Q: Which surface does this antibody Fv cover on its target, a DUF6471 domain-containing protein from Betaproteobacteria?

A: Mainly a leucine-rich helix and the loop after it, along with part of another helix. All structures and outcomes here come from computational prediction, with no laboratory measurement behind them.

Q: The target sequence is: MVAVRRDWNIEARRLLKREMASAGVGYEELSAALLLQGLNLSPKVLANKVNRGTFTLAFFMQCMAILKVGQVRLA

The starting Fv is: VH: QVQLVQSGSELKKPGASVKVSCKASEYTFKRHGANWVKQAPGQGFEWMGWITAVKGDTTYAQGFTGRFVFSLDTSVSTAYLQISSLKAEDTATYYCANPTHKGEEYWGQGTTVTVSS VL: DVVMTQTPPSLPVNPGEPASISCRSSQSLLNYLGDTLLHWYLQKPGQSPQLLIYKASNRFSGVPDRFSGSGSGTDFTLKISWVEAEDVGVYFCSQNLQGQLTFGGGTKLEIK

Predicted structure:
């Protein structure tokens, strides 16, 4: 049995993508909402940022607020 | 290029309602939203709030939480501002505005609402 | 809320002279992506606002290079190196940090 190494960047990516999918919100819509709040990320740049999984907690919290997510389950 | 075209100016009596429209020239409002800005005659700009396409999420600035309602119709790329129970102090030019990913901001041409008895 | 303080409220100038308008914010306008969310507009009489400078120092397309913006953090300046008659109107700074738009009180530029 091979122990699976956790990549925390992949875990962060999965978490944000999961909440987007649950809310039915794609990158076009999220990008537009962030832009209205002064955070300028085109849909492509946003997708790359999410996929990299190295975004800040502040960015993640801003996304959760836009998605109307009050609690996030880590496991 | 995005152009924001607003509905025509309106003359209203106190107590009436008005609905201002703001149509984008592209199919971008489905994924965006709008800021609404008030400019009373001879005055500066006052932000009223915004609406996004994400679950119809809205934010109303202080002073605009009662009689003011934002809505979107993404099928026709149009944002709306409805003002009910119009008062004399609602006499103003109302603008919609959207930022761009270049850091610019496009404004509609403005809609003047005049409230007089 | 982010408060924008703009000076002067009125700015009479002779044609050909320089002009300078100041805008100060109650907090830094730098976001965590490194953008400074301070913008300058001109509203000519009877017109909607037109963008001059975005993100503190970037000239919008078609804006003459006699207009320049500078500053960072909380202190910002719009400079016109050479005022022309067509520059008459009301200048506003604005900020859109964290989705709240607030505006300076405006500066009415007039030809003496």
């Amino acid at each position: 049995m091979v122990a699976v190494r956790r990549d925390w960047n992949i875990e962060a990516r999965r978490l944000l993508k999961r909440e987007m999918a649950s809310a039915g919100v794609g990158y076009e819509e999220l990008s537009a909402a962030l832009l209205l709040q002064g955070l300028n990320l085109s849909p492509k740049v946003l997708a790359n940022k999410v996929n990299r999984g190295t975004f800040t907690l502040a960015f993640f919290m801003q996304c959760m607020a836009i998605l109307k997510v009050g609690q996030v389950r880590l496991a | 290029q995005v152009q924001l075209v607003q509905s025509g100016s309106e003359l209203k009596k106190p107590g009436a309602s008005v609905k201002v429209s703001c149509k984008a020239s592209e199919y971008t409002f489905k994924r965006h939203g709008a800021n609404w800005v008030k400019q009373a005659p001879g005055q500066g700009f006052e932000w009223m709030g915004w609406i996004t396409a994400v679950k119809g999420d809205t934010t109303y600035a202080q002073g605009f939480t009662g009689r003011f309602v934002f809505s979107l119709d993404t099928s026709v790329s149009t944002a709306y501002l409805q003002i009910s129970s119009l008062k004399a102090e609602d006499t103003a030019t109302y603008y919609c505005a959207n930022p761009t990913h270049k850091g610019e901001e496009y404004w509609g041409q403005g809609t003047t609402v005049t409230v007089s008895s | 809320d982010v408060v924008m303080t703009q000076t002067p409220p009125s700015l009479p100038v002779n044609p050909g002279e320089p002009a300078s308008i100041s805008c100060r914010s109650s907090q830094s306008l730098l976001n965590y992506l490194g953008d400074t969310l301070l913008h300058w507009y001109l509203q000519k009489p009877g017109q909607s606002p037109q963008l001059l400078i975005y993100k503190a120092s970037n000239r919008f397309s078609g804006v003459p290079d006699r207009f320049s913006g500078s500053g960072s953090g909380t202190d910002f300046t719009l400079k016109i190196s050479w005022v022309e008659a067509e520059d008459v109107g009301v200048y506003f700074c604005s900020q859109n940090l964290q989705g709240q738009l607030t505006f300076g009180g405006g500066t009415k530029l007039e030809i003496k």

How are residues labelled?

A: H: and L: mark the binder's heavy and light chains, and target residues have no prefix. Numbering runs sequentially along each chain.

Q: The first step puts histidine in place of H:Lys55, arginine in place of H:Asp57 and serine in place of H:Gly103. What happens?

A: In CDR-H2, the lysine contacts Ala23, Lys68 and the Leu67 backbone, and the aspartate forms a salt bridge with Lys68. The CDR-H3 glycine grazes Asn40. The variant is predicted to bind far worse and cannot be placed reliably. Arginine may repel Lys68, though the substitutions are not separated.

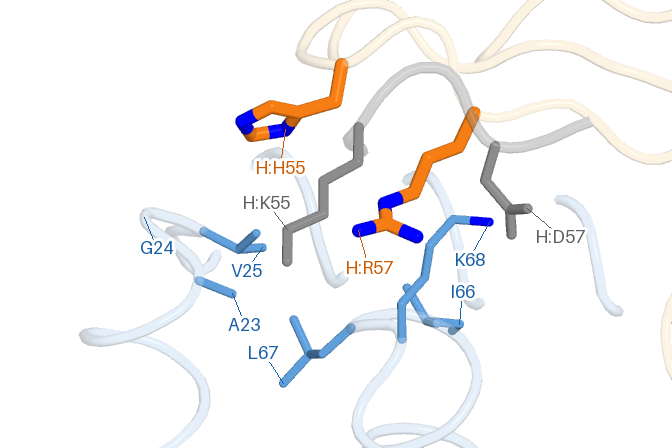
Arginine in place of H:Asp57 and histidine in place of H:Lys55, overlaid on the earlier pose near Lys68, with old side chains gray, new ones orange and target residues blue. These views use one predicted model apiece and draw its polar contacts as dashes; the text goes by what most predictions agree on, which may be fewer bonds.

Q: What about serine in place of L:Tyr32 and phenylalanine in place of L:Gln98?

A: The CDR-L1 tyrosine lies against Leu39, Ala58 and Phe59 and hydrogen-bonds to Gln62, while the CDR-L3 glutamine brushes Gln37. Predicted binding is about the same, so the start remains the working design. Serine only skims Leu39, but the phenylalanine's backbone bonds to that of Gln37, and L:Leu33 reaches Asn40. Gains may offset losses.

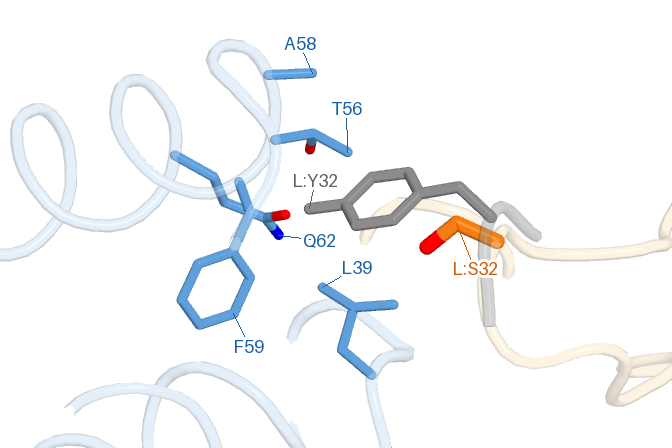
Serine in place of L:Tyr32, near Leu39, Ala58, Phe59 and Gln62.

Q: And glycine in place of H:Pro99, methionine in place of L:Tyr32 and phenylalanine in place of L:Leu97?

A: The CDR-H3 proline rests on Leu35 and Leu36, the tyrosine covers the Leu39 patch, and the leucine has no stable contact. Predicted binding is far worse, with no dependable arrangement. Flexible glycine could both uncover the target leucines and loosen the binder loop.

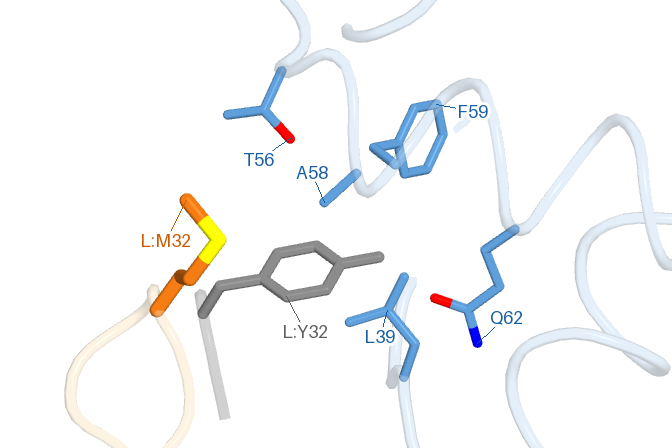
Methionine in place of L:Tyr32, overlaid on the earlier pose near Leu39 and Phe59.

Q: What comes of tyrosine in place of H:Gly33 and proline in place of H:His101?

A: The CDR-H1 glycine hardly reaches Leu36. The CDR-H3 histidine hydrogen-bonds to Ser31 and Asn40 and contacts Leu35 and Ser42. This pair is predicted to bind better and becomes the working design. Tyrosine spreads over Ala32, Leu35 and Leu36, proline meets Leu35, Leu41 and Ser42, and H:Trp50 gains Leu36. Burying more nonpolar surface plausibly outweighs the losses, which include the histidine's hydrogen bonds and a salt bridge from H:Arg31 to Glu28.

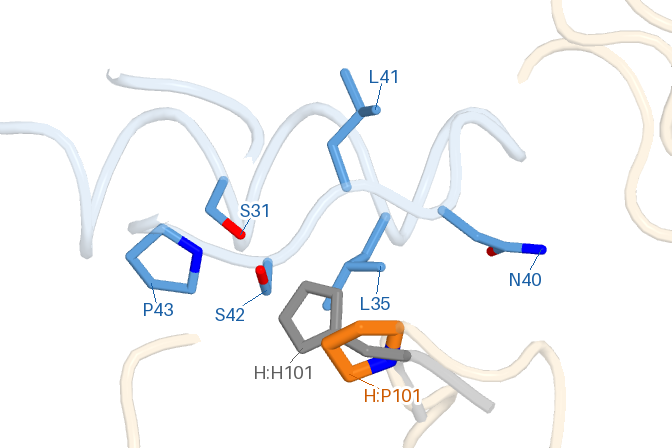
Proline in place of H:His101, near Leu35, Leu41 and Ser42.

Q: From there, what about proline in place of L:Leu33 and phenylalanine in place of L:Gly99?

A: The leucine sits against Leu39 and Leu41, and the glycine skims Leu36 and Gln37. The variant is predicted to bind far worse, and its position is uncertain. Proline might distort CDR-L1, or phenylalanine might lack room beside the helix.

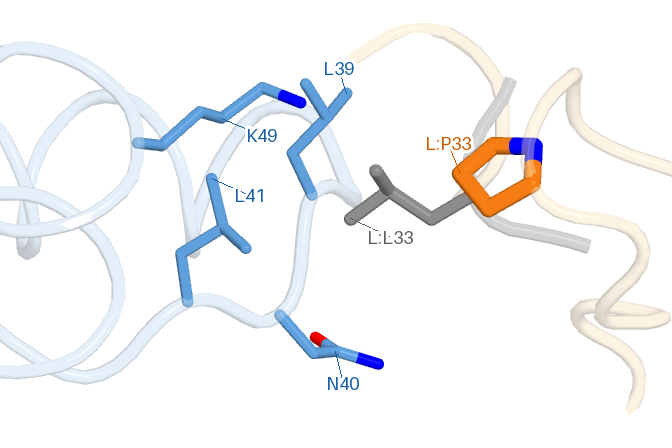
Proline in place of L:Leu33, overlaid on the earlier pose near Leu39 and Leu41.

Q: How does asparagine in place of H:Pro99 fare with glycine in place of L:Tyr32?

A: The proline covers Leu35 and Leu36, and in this working design the tyrosine contacts Ala58. Far worse binding is predicted, without a trustworthy structure. Both positions lose a ring, which may cost nonpolar contact and loop rigidity.

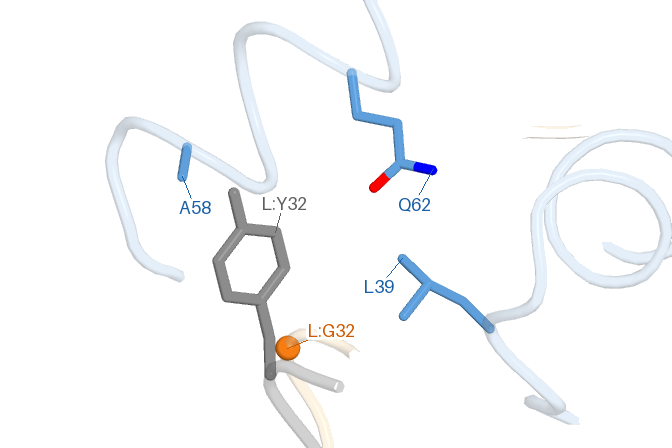
Glycine in place of L:Tyr32, near Leu39, Ala58 and Gln62.

Q: Suppose CDR-H3 takes glutamine in place of H:Thr100, isoleucine in place of H:Pro101 and leucine in place of H:Gly103?

A: The threonine brushes Leu35 and Asn40, the proline contacts Leu35, Leu41 and Ser42, and the glycine grazes Asn40. This is predicted to bind far worse. No reliable contacts emerge to explain it, though the bulkier loop may no longer fit.

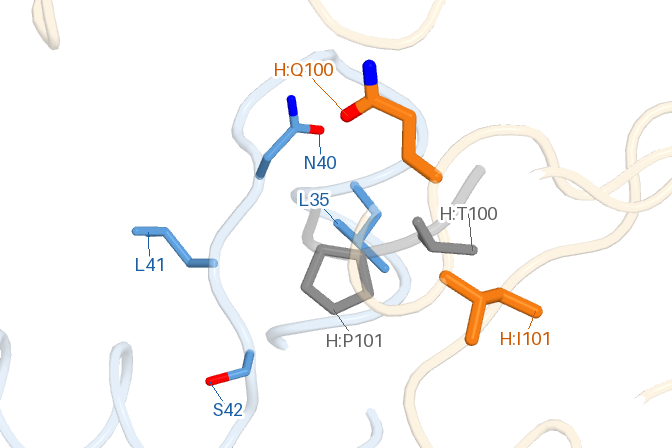
Isoleucine in place of H:Pro101 and glutamine in place of H:Thr100, overlaid on the earlier pose near Leu35 and Asn40.

Q: What about valine in place of H:Tyr33, serine in place of H:Pro101 and glutamate in place of L:Gly99?

A: The tyrosine and proline share Leu35 and cover neighboring residues, while the glycine lightly touches Leu36 and Gln37. Predicted binding is far worse, and the complex is unresolved. Less cover for the leucines, or a charge beside Leu36, could be responsible.

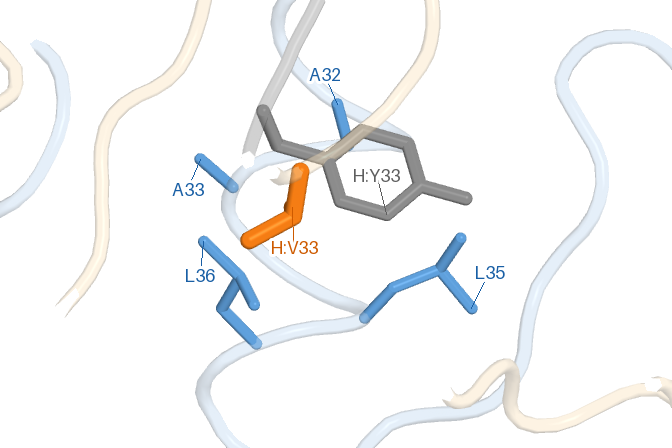
Valine in place of H:Tyr33, overlaid on the earlier pose near Ala32, Leu35 and Leu36.

Q: And isoleucine in place of H:Thr52 with methionine in place of L:Tyr32?

A: The threonine contacts Ala33, the tyrosine Ala58. Predicted binding is essentially unchanged, and the working design stays. Isoleucine adds Leu36, methionine adds Leu39 and Phe59, and L:Asn31 reaches Leu39, but H:Val54 loses Ile66. Both sites seem to tolerate these nonpolar side chains, with no net gain.

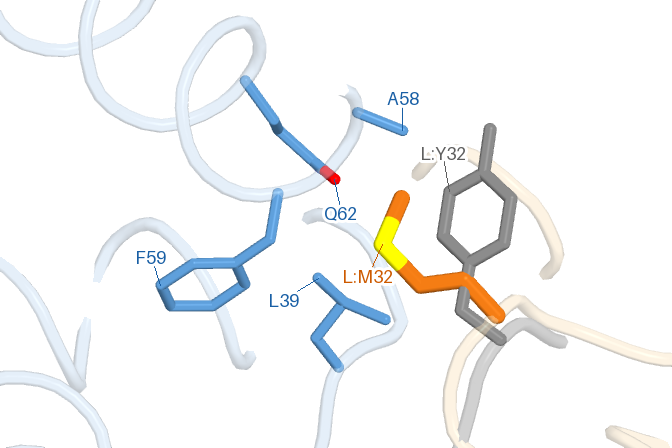
Methionine in place of L:Tyr32, near Leu39, Ala58 and Phe59.

Q: The next step has aspartate in place of H:Asn35, asparagine in place of H:Asp57 and isoleucine in place of L:Leu37. What follows?

A: H:Asn35 grazes Leu36, H:Asp57 pairs with Lys68, and L:Leu37 rests on Gly38. The trio is predicted to bind far worse, with no settled placement. A buried charge near Leu36 or altered branching beside Gly38 might explain it, but neither is isolated.

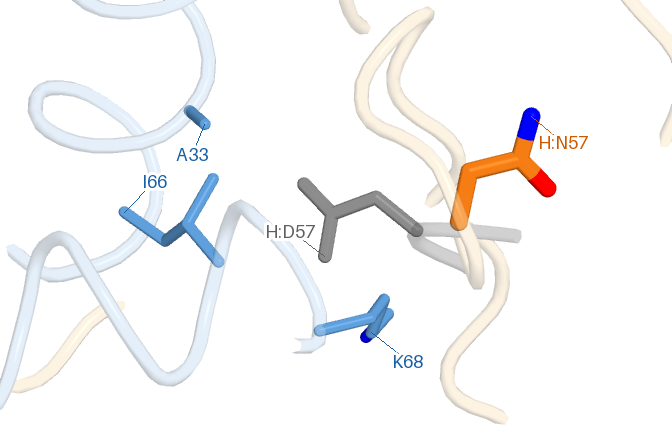
Asparagine in place of H:Asp57, overlaid on the earlier pose near Ile66 and Lys68.

Q: What of leucine in place of H:Arg31, alanine in place of H:Tyr33 and alanine in place of H:Pro101?

A: The arginine currently has no lasting contact, while the tyrosine and proline both meet Leu35. The prediction is for worse binding. The new leucine finds no partner, neither alanine reaches Leu35, and contacts with Leu41 disappear, as do light-chain hydrogen bonds to Gln37 and Gly38. Alanine is probably too small to cover this surface.

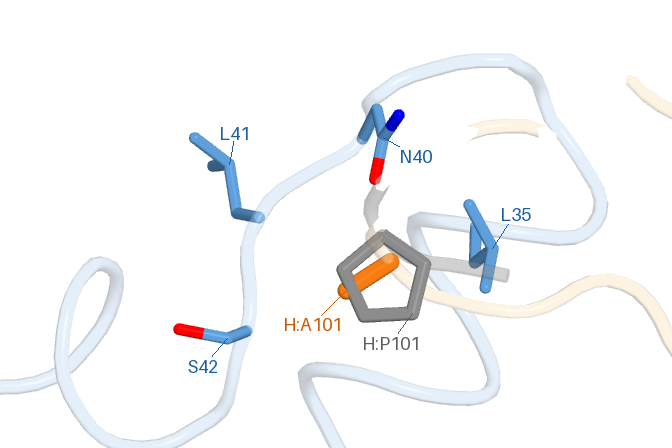
Alanine in place of H:Pro101, near Leu35, Leu41 and Ser42.

Q: What about asparagine in place of H:Trp50, asparagine in place of H:Asp57 and methionine in place of H:Glu105?

A: The tryptophan contacts Leu36, the aspartate bridges to Lys68, and the glutamate has no regular target partner. The variant is predicted to bind better, and all three substitutions enter the working design. H:Asn50 still meets Leu36, H:Asn57 lies against Ile66 and hydrogen-bonds to its backbone, and the methionine makes no consistent contact. A snug neutral amide may be worth more here than a salt bridge competing with water. It also suggests that H:Asn57 alone does not account for the earlier setback.

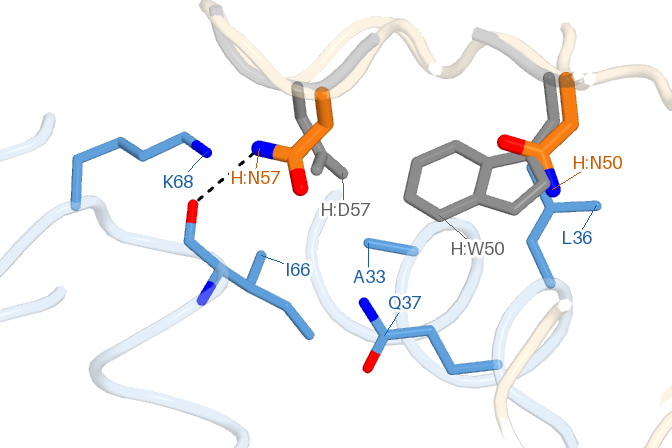
Asparagine in place of both H:Asp57 and H:Trp50, near Leu36, Ile66 and Lys68.

Q: And glutamate in place of H:Arg31, isoleucine in place of H:Pro99 and tyrosine in place of L:Leu97?

A: The arginine now forms a salt bridge with Glu29, the proline covers Leu35 and Leu36, and the leucine brushes Gln37. Binding is predicted to be far worse. Glutamate and tyrosine find no stable partners, isoleucine only skims the target, and H:Pro101 loses Leu41. Repulsion from Glu29 and a reshaped CDR-H3 are both plausible.

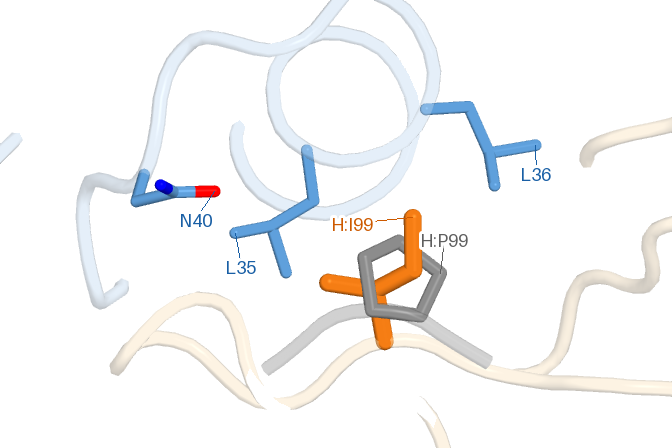
Isoleucine in place of H:Pro99, near Leu35, Leu36 and Asn40.

Q: What happens with tryptophan back in place of H:Asn50 and aspartate in place of H:Asn57?

A: These asparagines contact Leu36 and Ile66, respectively. The reversal is predicted to bind worse. Tryptophan keeps Leu36, while aspartate trades Ile66 for the Lys68 salt bridge. Since H:Met105 stays, the asparagines evidently help as a pair, though their individual shares are unknown.

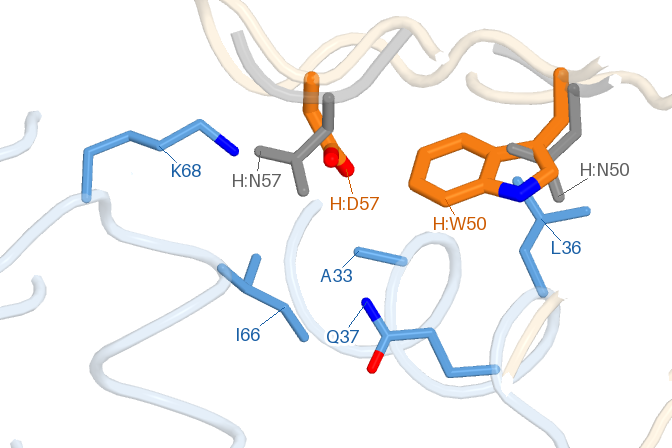
Aspartate in place of H:Asn57 and tryptophan in place of H:Asn50, near Leu36, Ile66 and Lys68.

Q: How about asparagine in place of H:Gly103 and leucine in place of L:Gln98?

A: The glycine grazes Asn40, and the glutamine shares a backbone hydrogen bond with Gln37. Predicted binding is far worse. Asparagine bonds to Asn40, but the Gln37 bond goes, along with the bond from L:Asn31 to Gly38 and heavy-chain packing against Leu41 and Ile66. Accommodating a side chain at the glycine site may shift the wider interface.

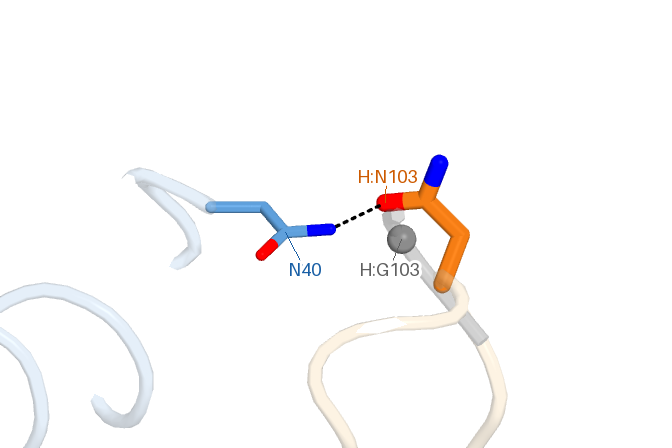
Asparagine in place of H:Gly103, near Asn40.

Q: What do histidine in place of H:Tyr33 and leucine in place of H:Val54 do?

A: The tyrosine spans Ala32, Leu35 and Leu36, and the valine nestles among Val25, Glu29 and Ile66. This variant is predicted to bind worse. Histidine misses Leu35, and neither the leucine nor H:Asn57 keeps the packing against Ile66. Size and shape seem to matter even among related side chains.

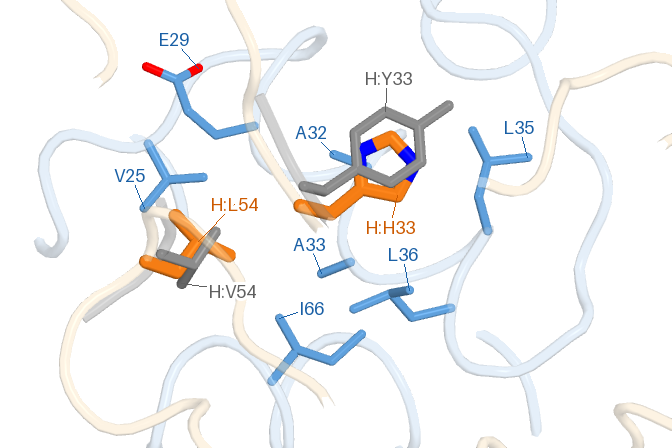
Leucine in place of H:Val54 and histidine in place of H:Tyr33, near Val25, Leu35 and Ile66.

Q: And histidine in place of L:Asn31 with glycine in place of L:Asp35?

A: The asparagine hydrogen-bonds to the Gly38 backbone, and the aspartate just reaches Asn40. The prediction is far worse binding. Histidine contacts Leu39 instead and glycine has no steady partner, while L:Tyr32 loses Leu39, L:Leu33 loses Leu41 and H:Asn57 loses its Ile66 packing. The original residues may hold CDR-L1 in register.

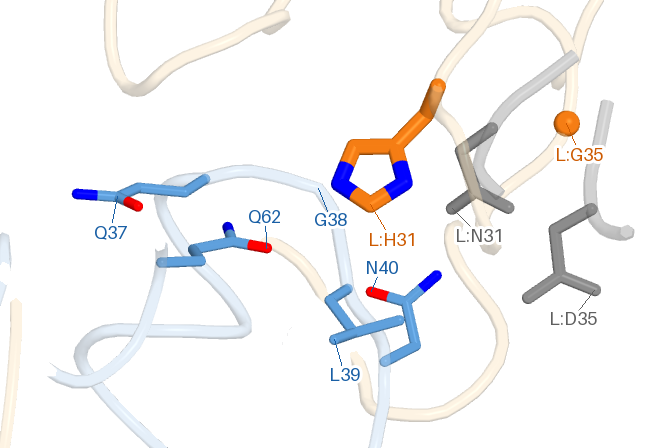
Histidine in place of L:Asn31 and glycine in place of L:Asp35, near Gly38, Leu39 and Asn40.

Q: What about aspartate in place of H:Asn57 and histidine in place of H:Pro101?

A: The asparagine holds Ile66, and the proline meets Leu35, Leu41 and Ser42. This combination is predicted to bind worse. Aspartate returns to Lys68, and H:Gly56 loses its backbone hydrogen bond to that residue. Histidine gains Pro43 and a backbone bond to Asn40 but gives up Leu41. The new contacts apparently do not make up for those lost.

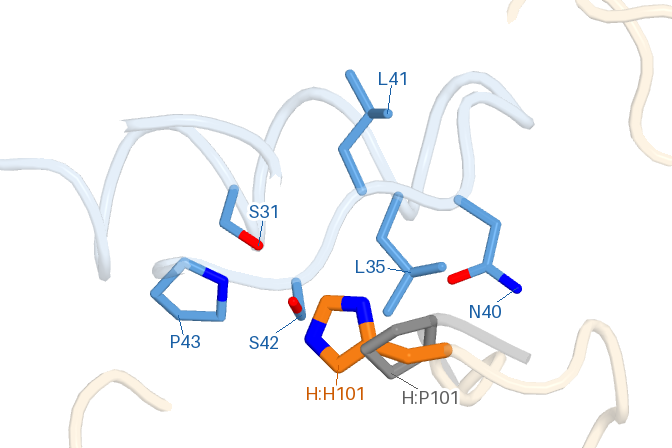
Histidine in place of H:Pro101, near Leu35, Asn40, Leu41 and Pro43.

Q: Which design comes out best overall?

A: The one carrying H:Tyr33, H:Asn50, H:Asn57, H:Pro101 and H:Met105. It is predicted to bind far better than the start, with a confidently modelled interface.

Its sequence is: VH: QVQLVQSGSELKKPGASVKVSCKASEYTFKRHYANWVKQAPGQGFEWMGNITAVKGNTTYAQGFTGRFVFSLDTSVSTAYLQISSLKAEDTATYYCANPTPKGEMYWGQGTTVTVSS VL: DVVMTQTPPSLPVNPGEPASISCRSSQSLLNYLGDTLLHWYLQKPGQSPQLLIYKASNRFSGVPDRFSGSGSGTDFTLKISWVEAEDVGVYFCSQNLQGQLTFGGGTKLEIK

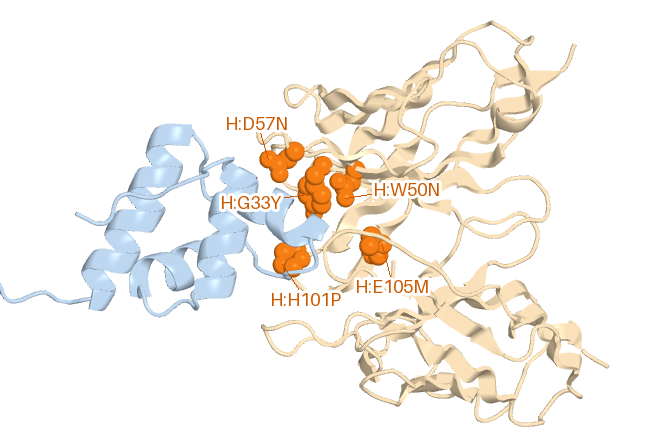
The whole final complex, with the target pale blue, the binder pale orange and side chains that differ from the start as orange spheres.

Q: So what does this target want from a binder?

A: The predictions favor close nonpolar cover of Leu35, Leu36 and Leu41, supplied by the large ring of H:Tyr33 and the rigid H:Pro99 and H:Pro101. In CDR-H2 they favor compact H:Val54 beside Ile66 and the neutral pair H:Asn50 and H:Asn57, the latter bonding to the target backbone. On the light chain, L:Asn31 bonds to Gly38, L:Leu33 covers Leu39 and Leu41, and the L:Gln98 backbone meets Gln37. L:Tyr32 and H:Thr52 appear more forgiving.

They disfavor replacing either proline, shrinking H:Tyr33, adding side chains at H:Gly103 or L:Gly99, and placing charge near Leu36, although each warning rests on substitutions made in combination. An extra hydrogen bond or salt bridge is not expected to help when it costs the fit around the target's leucines and Ile66.